Client: What is the target, and where is the binder meant to sit?

Consultant: It is a phage tail assembly protein from Eubacteriales, or possibly one domain of it. The site is a largely helical surface with a hydrophobic patch, bordered by loops carrying acidic residues.

Client: Here is the target sequence: MYQEISLRLNDGSEQKFPFLATGTTAYRYKQVFHQDLMILLNKMENSEDDQTDMTVGDKLAFIMNAQAEKKDMNRLNVDAFLTWADQFDGAELFLHMQEFVTLYLGSRRTTSKPKKEAAQLKGK

The starting design is a 67-residue helical minibinder: SEVERQLKEMLRASEDNPRARMFVALSLKYVRSDASPRDQQRVLEGAKEAMRENGLAQKLKELEANN

Backbone model:
């Protein structure tokens, strides 16, 4: 699932950045950050804030941007993430977290059996 | 701080909405993490928008009327 999102850089300008969520998004997230993305998201939706990682959206955005730009997987590490994230205005990635999470979750629906997930989003 | 106080009220108002509660709780954590006053205000406004997008616009309006 592909989307372009306008993000504000440190100089105040905005640029469109490409994001691609695939069946390997969660796998690459775990390889780079050593956390299970779906377990983390589920805990954050169903748990108190001390089970949260406020940078989950930033990290997810890094992985999806790297996939869209076809970057070398061997260069995906925490240092590359920090370098990439530093180009944006301080809260910019955080403020777009809902879009990044929605893009990722949307990609899972297109590859999964039909489920109640759409009804759960409405009925919760 | 005033931003932190408002986010705590918003967190209580979002208790029964998991998606909104998540964003409001993360926003409170962000504000407590040494964020600048400018970023604290942006994050507060983003948390309000998350409440509106998740069906809590009326509860948010009631909170704002009391400020």
């Amino acid at each position: 699932m592909y989307q372009e999102i306008s993000l504000r850089l440190n100089d105040g300008s905005e640029q469109k950045f490409p994001f691609l969520a695939t069946g390997t998004t969660a796998y690459r997230y775990k390889q780079v950050f050593h956390q299970d993305l779906m377990i983390l998201l589920n805990k954050m939706e169903n748990s108190e804030d001390d089970q949260t990682d406020m940078t989950v959206g930033d990290k997810l955005a890094f992985i999806m941007n790297a996939q869209a730009e076809k970057k070398d997987m061997n260069r995906l590490n925490v240092d590359a993430f920090l370098t990439w994230a530093d180009q944006f205005d301080g809260a910019e990635l955080f403020l777009h977290m809902q879009e990044f999470v929605t893009l990722y979750l949307g990609s899972r629906r297109t590859t999964s059996k039909p489920k109640k997930e759409a009804a759960q989003l409405k009925g919760k | 701080s005033e931003v932190e106080r408002q986010l705590k009220e918003m967190l209580r108002a979002s208790e029964d909405n998991p998606r909104a509660r998540m964003f409001v709780a993360l926003s409170l954590k962000y504000v407590r993490s040494d964020a600048s006053p400018r970023d604290q205000q942006r994050v507060l406004e983003g948390a309000k928008e998350a409440m509106r997008e998740n069906g809590l616009a009326q509860k948010l309006k009631e909170l704002e009327a009391n400020n």

How do they meet?

Consultant: The binder's second and third helices lie against target M44, M54, F94 and M97, while binder R38 and R42 pair with acidic residues at the edge. Every structure here, and every gain, loss or neutral result, is a computed estimate rather than a measurement. Each mutant is made from and compared with the working design, meaning the best so far.

Client: What does the change N54Q do in the binder's third helix?

Consultant: It is predicted to be tolerated, with no real gain, so the working design stays. The asparagine only grazes target Q98, and the longer glutamine finds no lasting partner, so little seems to be at stake.

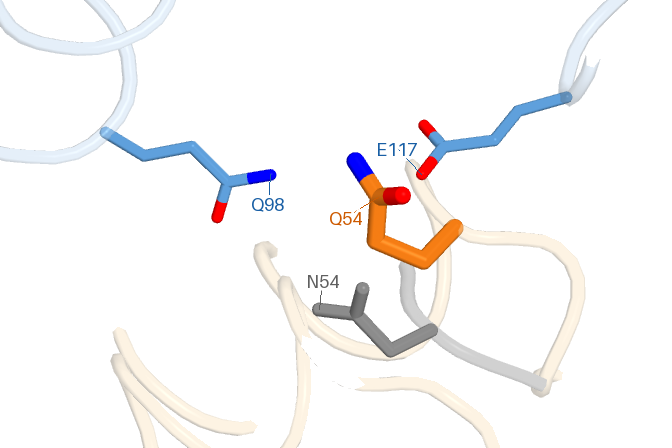
Binder N54Q near target Q98 and E117, with the old side chain gray, the new one orange and target residues blue. These views use one predicted model apiece and draw its polar contacts as dashes; the text goes by what most predictions agree on, which may be fewer bonds.

Client: What about K29Q in the second helix with A50F in the third?

Consultant: This mutant is more likely to bind, by the model, and becomes the working design. Binder K29 hydrogen-bonds to target T52, whereas glutamine rests against target M54. Binder A50 hardly reaches target Q98, but the larger phenylalanine packs against it. Added packing plausibly helps, though neither change can be credited alone.

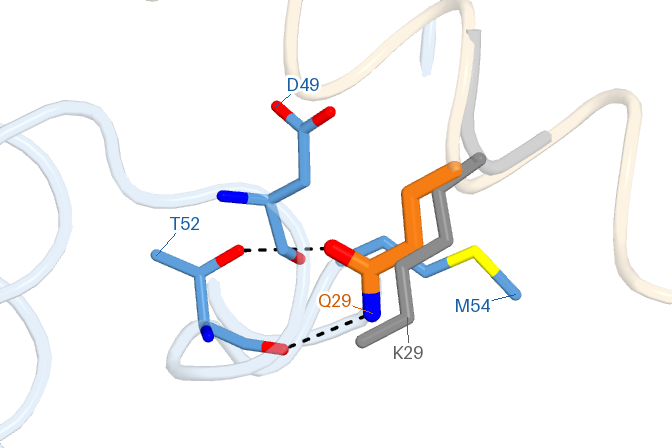
Binder K29Q beside target D49, T52 and M54.

Client: And L11I in the first helix with L26Q in the second?

Consultant: The predicted effect is neutral, and neither is kept. Binder position 11 has no stable target contact either way. Glutamine at 26 keeps leucine's contacts with target M54, F94 and M97 but loses M44, while binder Y30 loses target M54. Despite its hydrophobic surroundings, position 26 apparently does not need leucine.

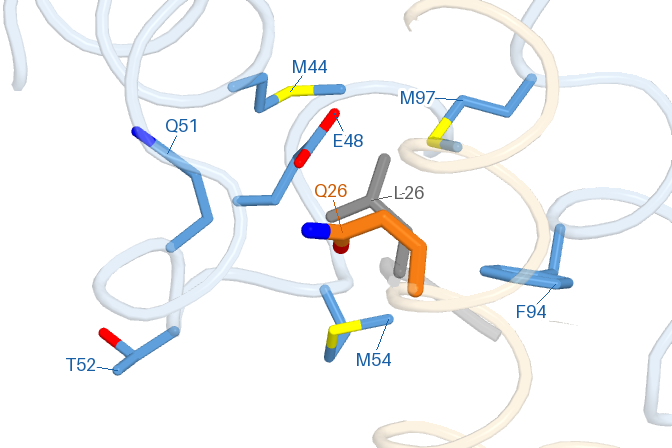
Binder L26Q among target M44, M54, F94 and M97.

Client: How do M22E and Y30Q, both in the second helix, fare?

Consultant: They are predicted to be severely damaging and are dropped. In the working design, binder M22 lies against target M44, and binder Y30 covers target M54, A91 and F94. The mutant cannot be placed reliably on the target. Polar replacements probably suit these nonpolar partners poorly, but their effects cannot be separated here.

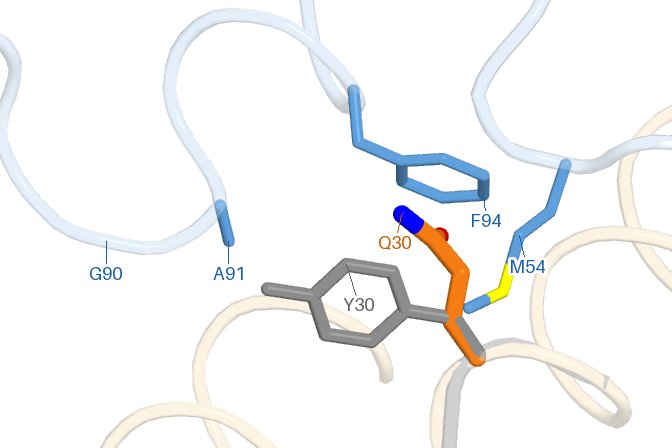
Binder Y30Q laid onto the earlier design's pose, near target M54, A91 and F94.

Client: What happens with R19F in the second helix and V43A in the third?

Consultant: The pair is computed to be strongly unfavorable, so the working design stands. Binder R19 brushes target Q98, and binder V43 packs against target F94. No dependable arrangement emerges for the mutant. Alanine may leave F94 less covered, and phenylalanine lacks arginine's hydrogen-bonding groups, so either could contribute.

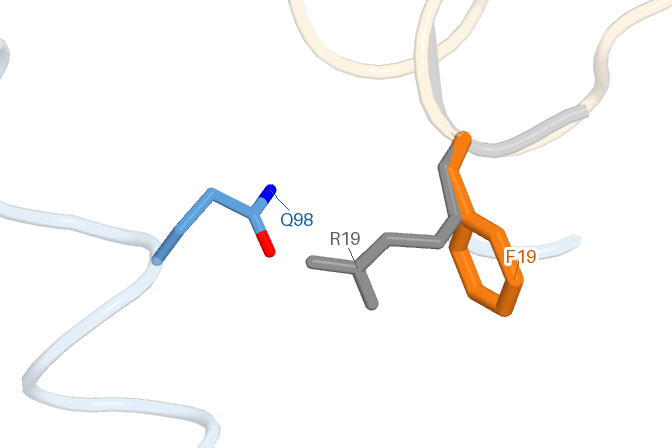
Binder R19F laid onto the earlier design's pose, near target Q98.

Client: What about F23L alone, in the second helix?

Consultant: Its predicted effect is negative, and phenylalanine stays. The binder's ring contacts target F94 and M97, while leucine touches target Q98 instead. Binder R19 gains a hydrogen bond to target T102, which apparently does not make up for losing aromatic packing on the hydrophobic patch.

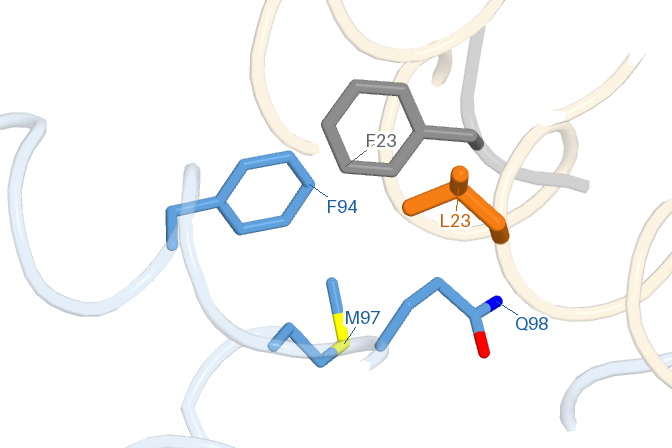
Binder F23L with target F94, M97 and Q98.

Client: And R19H together with Q29F?

Consultant: That mutant is far less likely to bind, by the model, and is set aside. Binder R19's light touch on target Q98 and binder Q29's packing on target M54 give way to an uncertain placement. A rigid ring at 29 might fit the neighboring target loop badly, but histidine could share the blame.

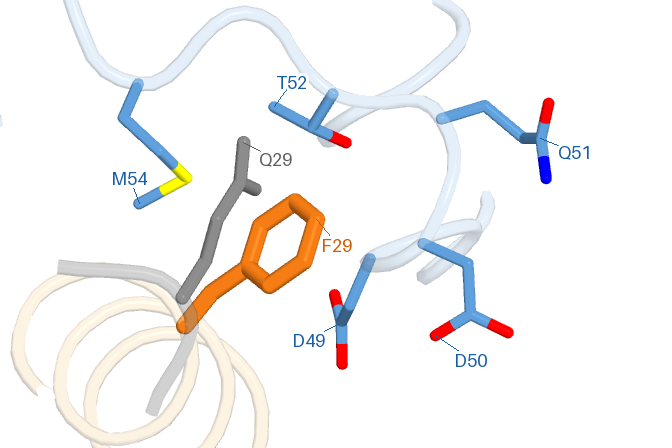
Binder Q29F near target D49, T52 and M54.

Client: What does Y30M do by itself?

Consultant: It is predicted to be highly damaging, so tyrosine remains. With the ring that spans target M54, A91 and F94 gone, the binder has no well-defined position. Methionine is hydrophobic too, which suggests that this spot also needs tyrosine's broad, flat shape or its hydroxyl.

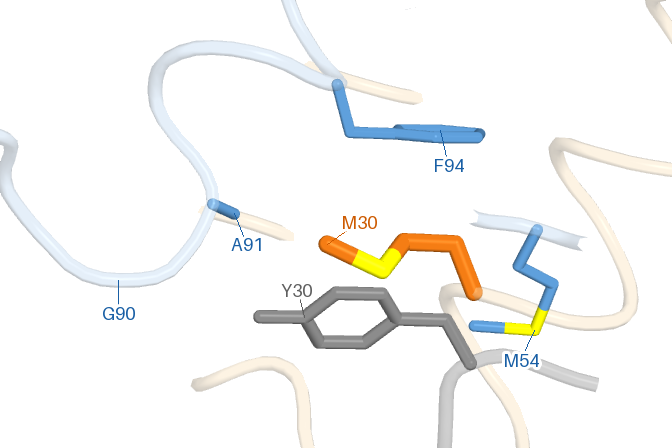
Binder Y30M with target M54, G90, A91 and F94.

Client: How about R42L in the third helix?

Consultant: The predicted effect is strongly negative, and arginine is retained. Binder R42 forms salt bridges with target D89 and E92, hydrogen-bonds to the backbone of G90 and lies against L95. Leucine merely skims D89 and L95. It removes a positive charge near target R8, but losing the acidic partners probably outweighs that relief.

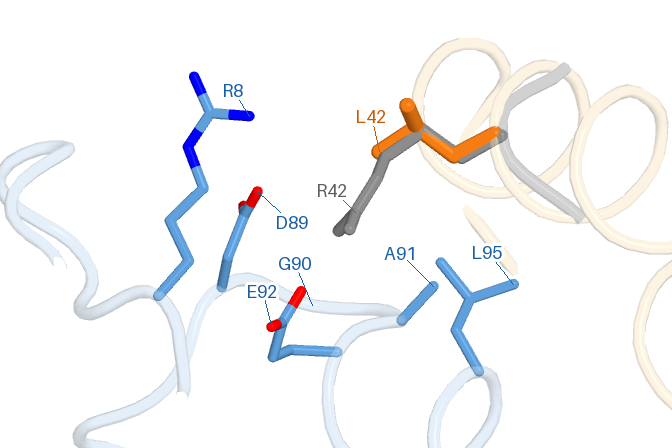
Binder R42L among target R8, D89, G90, E92 and L95.

Client: What if M22I accompanies Q29F?

Consultant: This is computed to be very unfavorable, and neither is adopted. Binder M22 and Q29 normally meet target M44 and M54 respectively, but the mutant has no trustworthy placement. Branched isoleucine may lack methionine's reach. Q29F appears in both this pair and the one with R19H, making it suspect without isolating it.

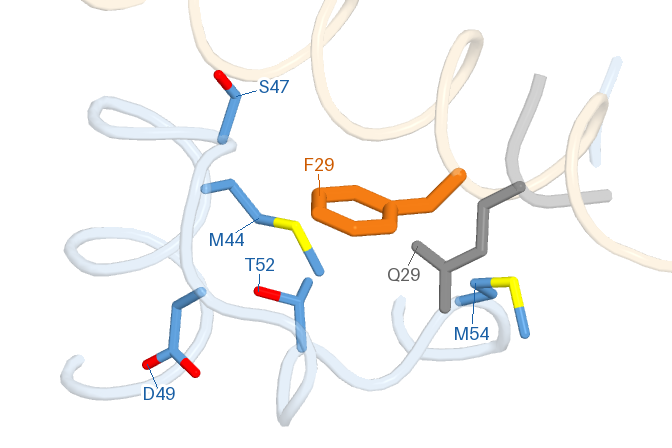
Binder Q29F near target M44, S47, D49, T52 and M54.

Client: And Y30R?

Consultant: By the model, it is much less likely to bind, so the working design is unchanged. Tyrosine's packing on target M54, A91 and F94 is replaced by no reliable fit. Arginine is long, but burying its charge against that nonpolar surface is probably costly.

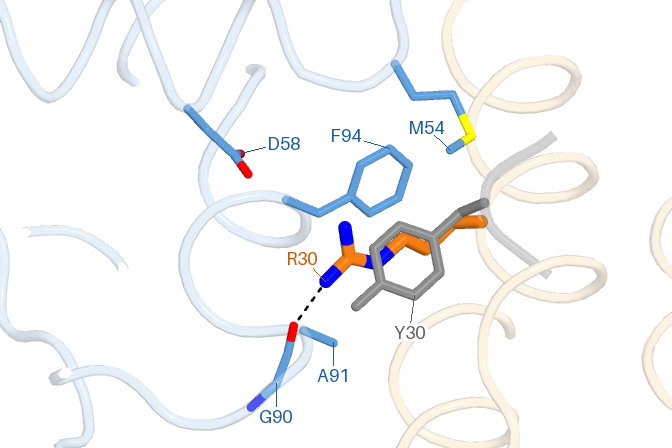
Binder Y30R with target M54, D58, A91 and F94.

Client: What does L26A do?

Consultant: It is predicted to be advantageous and joins the working design. Alanine keeps contact with target F94 and M97 while giving up M44 and M54. Meanwhile, binder Q29 gains a hydrogen bond to the backbone of target D49 and packs against T52. A smaller side chain may let the helix settle closer to that loop, which would also fit the neutral result with glutamine, a residue nearer leucine's size.

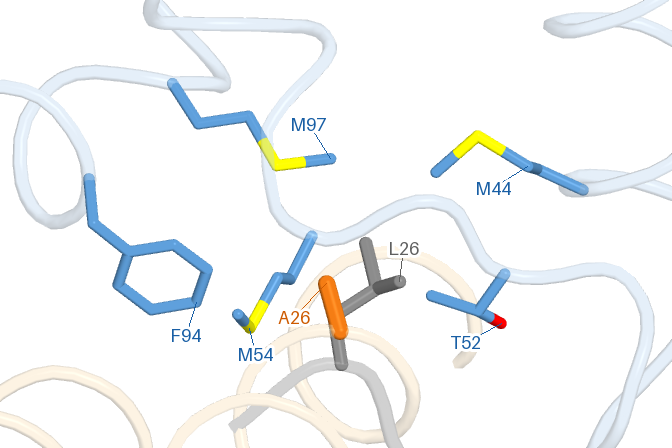
Binder L26A among target M44, T52, M54, F94 and M97.

Client: How about R19H with A25K, also in the second helix?

Consultant: The pair is computed to be unfavorable and is not kept. Histidine packs against target Q98, where arginine only grazes Q98 and T102. Binder A25 scarcely meets target T52, while lysine hydrogen-bonds to the backbone of target E48. However, binder A26 loses target M97, and binder Q29 shifts its hydrogen bond from target D49 to D50. The new contacts may come at the expense of the helix's seating.

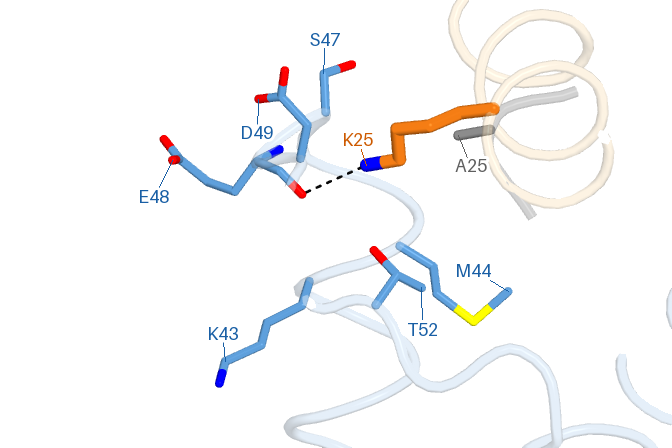
Binder A25K near target M44, S47, E48, D49 and T52.

Client: What about E53Q and N54Q in the third helix?

Consultant: Their predicted effect is positive, and both enter the working design. Neither position holds a target contact before or after. Elsewhere, binder R19 gains a hydrogen bond to target Q98, binder R21 packs against target N46, and binder M22 against target E45. Removing a negative charge might help against an acidic target, but direct contacts do not explain the gain. N54Q alone is neutral in the starting design, a different background.

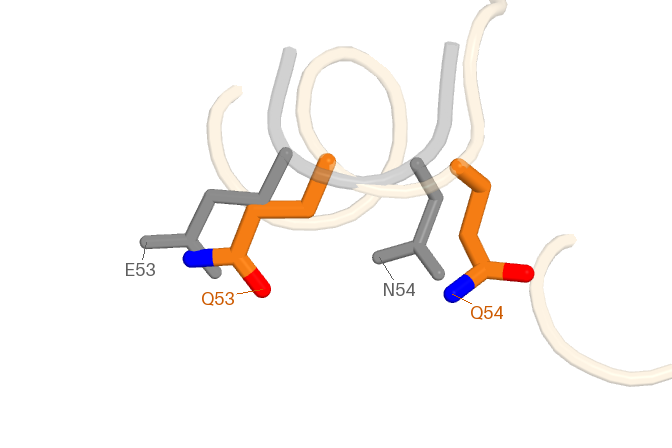
Binder E53Q and N54Q, with no target residue close enough to be drawn.

Client: What does R19L do on its own?

Consultant: It is predicted to be severely damaging and is rejected. Binder R19 now hydrogen-bonds to target Q98, including its backbone, and to T102. Leucine makes no lasting contact, and binder R21 loses target N46. This edge of the site seems to need a long hydrogen-bond donor.

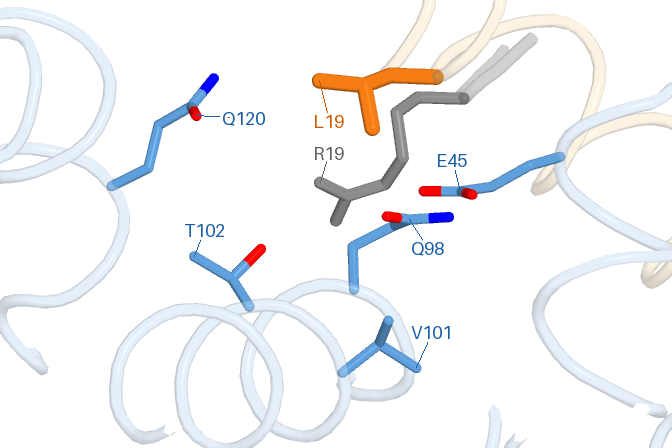
Binder R19L near target E45, Q98, V101 and T102.

Client: And Y30H?

Consultant: The computed result is strongly unfavorable, so tyrosine stays. The histidine mutant has no convincing placement, whereas tyrosine bridges target M54, A91 and F94. A smaller, more polar ring apparently cannot cover the same surface, so aromatic character alone seems insufficient.

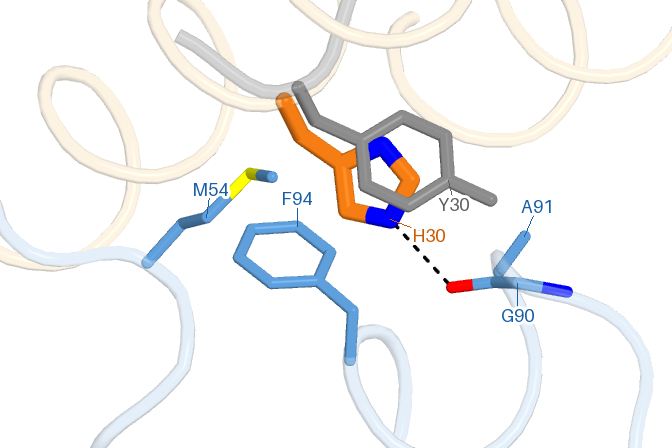
Binder Y30H with target M54, G90, A91 and F94.

Client: What happens when R19L comes with F50H?

Consultant: This mutant is far less likely to bind, by the model, and is discarded. Histidine at 50 preserves the packing on target Q98 and adds a hydrogen bond to it. Leucine at 19 only brushes Q98, losing arginine's bonds to it and to target T102, and binder R21 loses target N46. The new bond evidently fails to compensate.

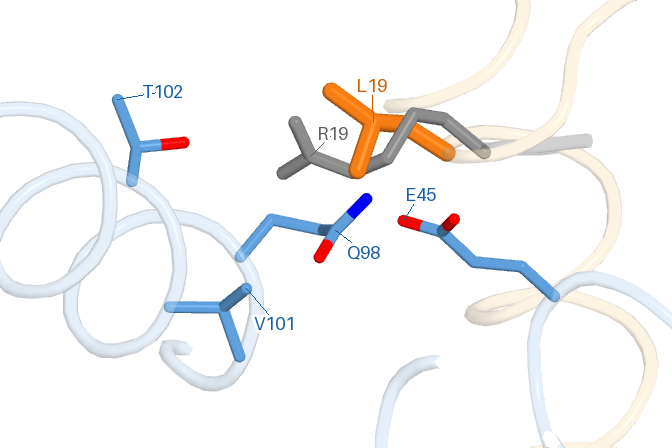
Binder R19L with target E45, Q98, V101 and T102.

Client: And R19L with L63V in the fourth helix?

Consultant: The predicted effect is heavily negative, and neither is carried forward. Binder position 63 has no steady target partner with either residue. Leucine at 19 manages a backbone hydrogen bond with target Q98, but its side chain cannot replace arginine's bonds to Q98 and T102. R19L alone could account for the loss.

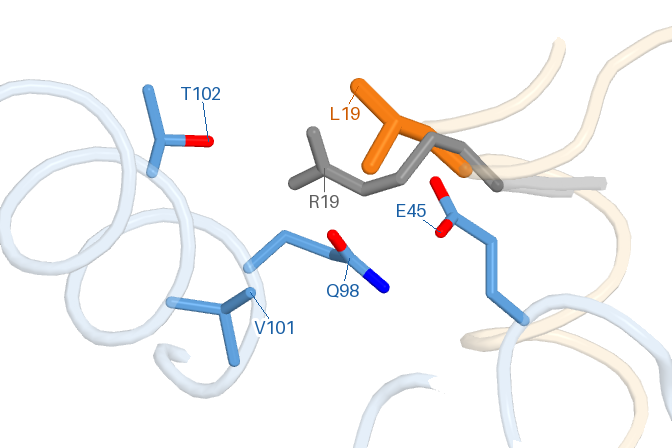
Binder R19L beside target E45, Q98, V101 and T102.

Client: What about R19L with N17D, in the loop before the second helix?

Consultant: Together they are computed to be very unfavorable, leaving the working design as it is. Binder position 17 has no stable contact before or after, and leucine loses arginine's bonds to target Q98 and T102. Binder L28 and Q29 gain packing on target D49, and binder R32 forms a salt bridge with it, while Q29 loses its bond to the backbone of target M54. Those gains do not appear to replace R19.

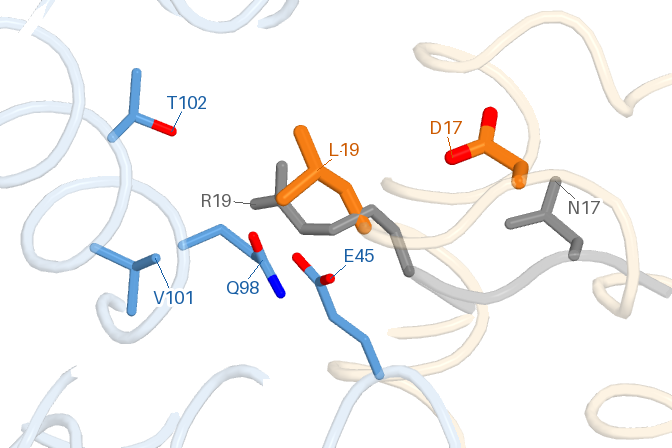
Binder R19L and N17D with target E45, Q98, V101 and T102.

Client: Which design comes out best overall?

Consultant: The one carrying L26A, K29Q, A50F, E53Q and N54Q. By the model, it is far more likely to bind than the start, and its interface is predicted with confidence. Its sequence is: SEVERQLKEMLRASEDNPRARMFVAASLQYVRSDASPRDQQRVLEGAKEFMRQQGLAQKLKELEANN

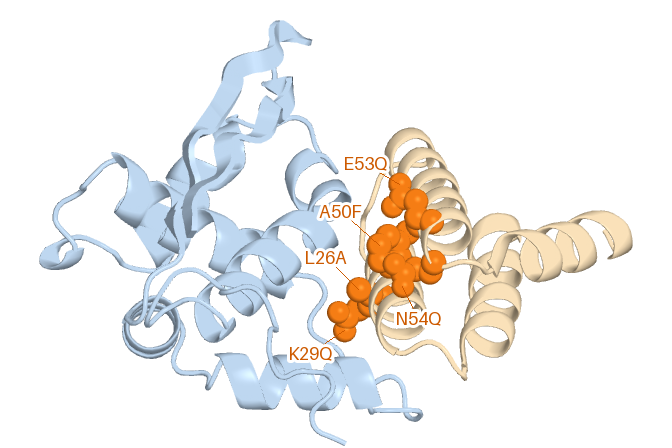
The whole final complex, with the target pale blue, the binder pale orange and side chains that differ from the start as orange spheres.

Client: So what does this target want from a binder?

Consultant: The predictions favor an aromatic center flanked by arginines. Binder Y30 covers target M54, A91 and F94, and binder F23 meets target F94, M97 and Q98, with binder M22 and V43 adding nonpolar packing. On one side, binder R42 pairs with target D89 and E92, supported by binder R38. On the other, binder R19 hydrogen-bonds to target Q98 and T102.

They also favor a small alanine at binder position 26. Glutamine at 29 with phenylalanine at 50, and glutamines at 53 and 54, are supported as pairs. The predictions argue against methionine, arginine or histidine at 30 and leucine at 19, 23 or 42. Less certainly, because those changes come only in combinations, they discourage phenylalanine at 29 and replacing binder M22 or V43.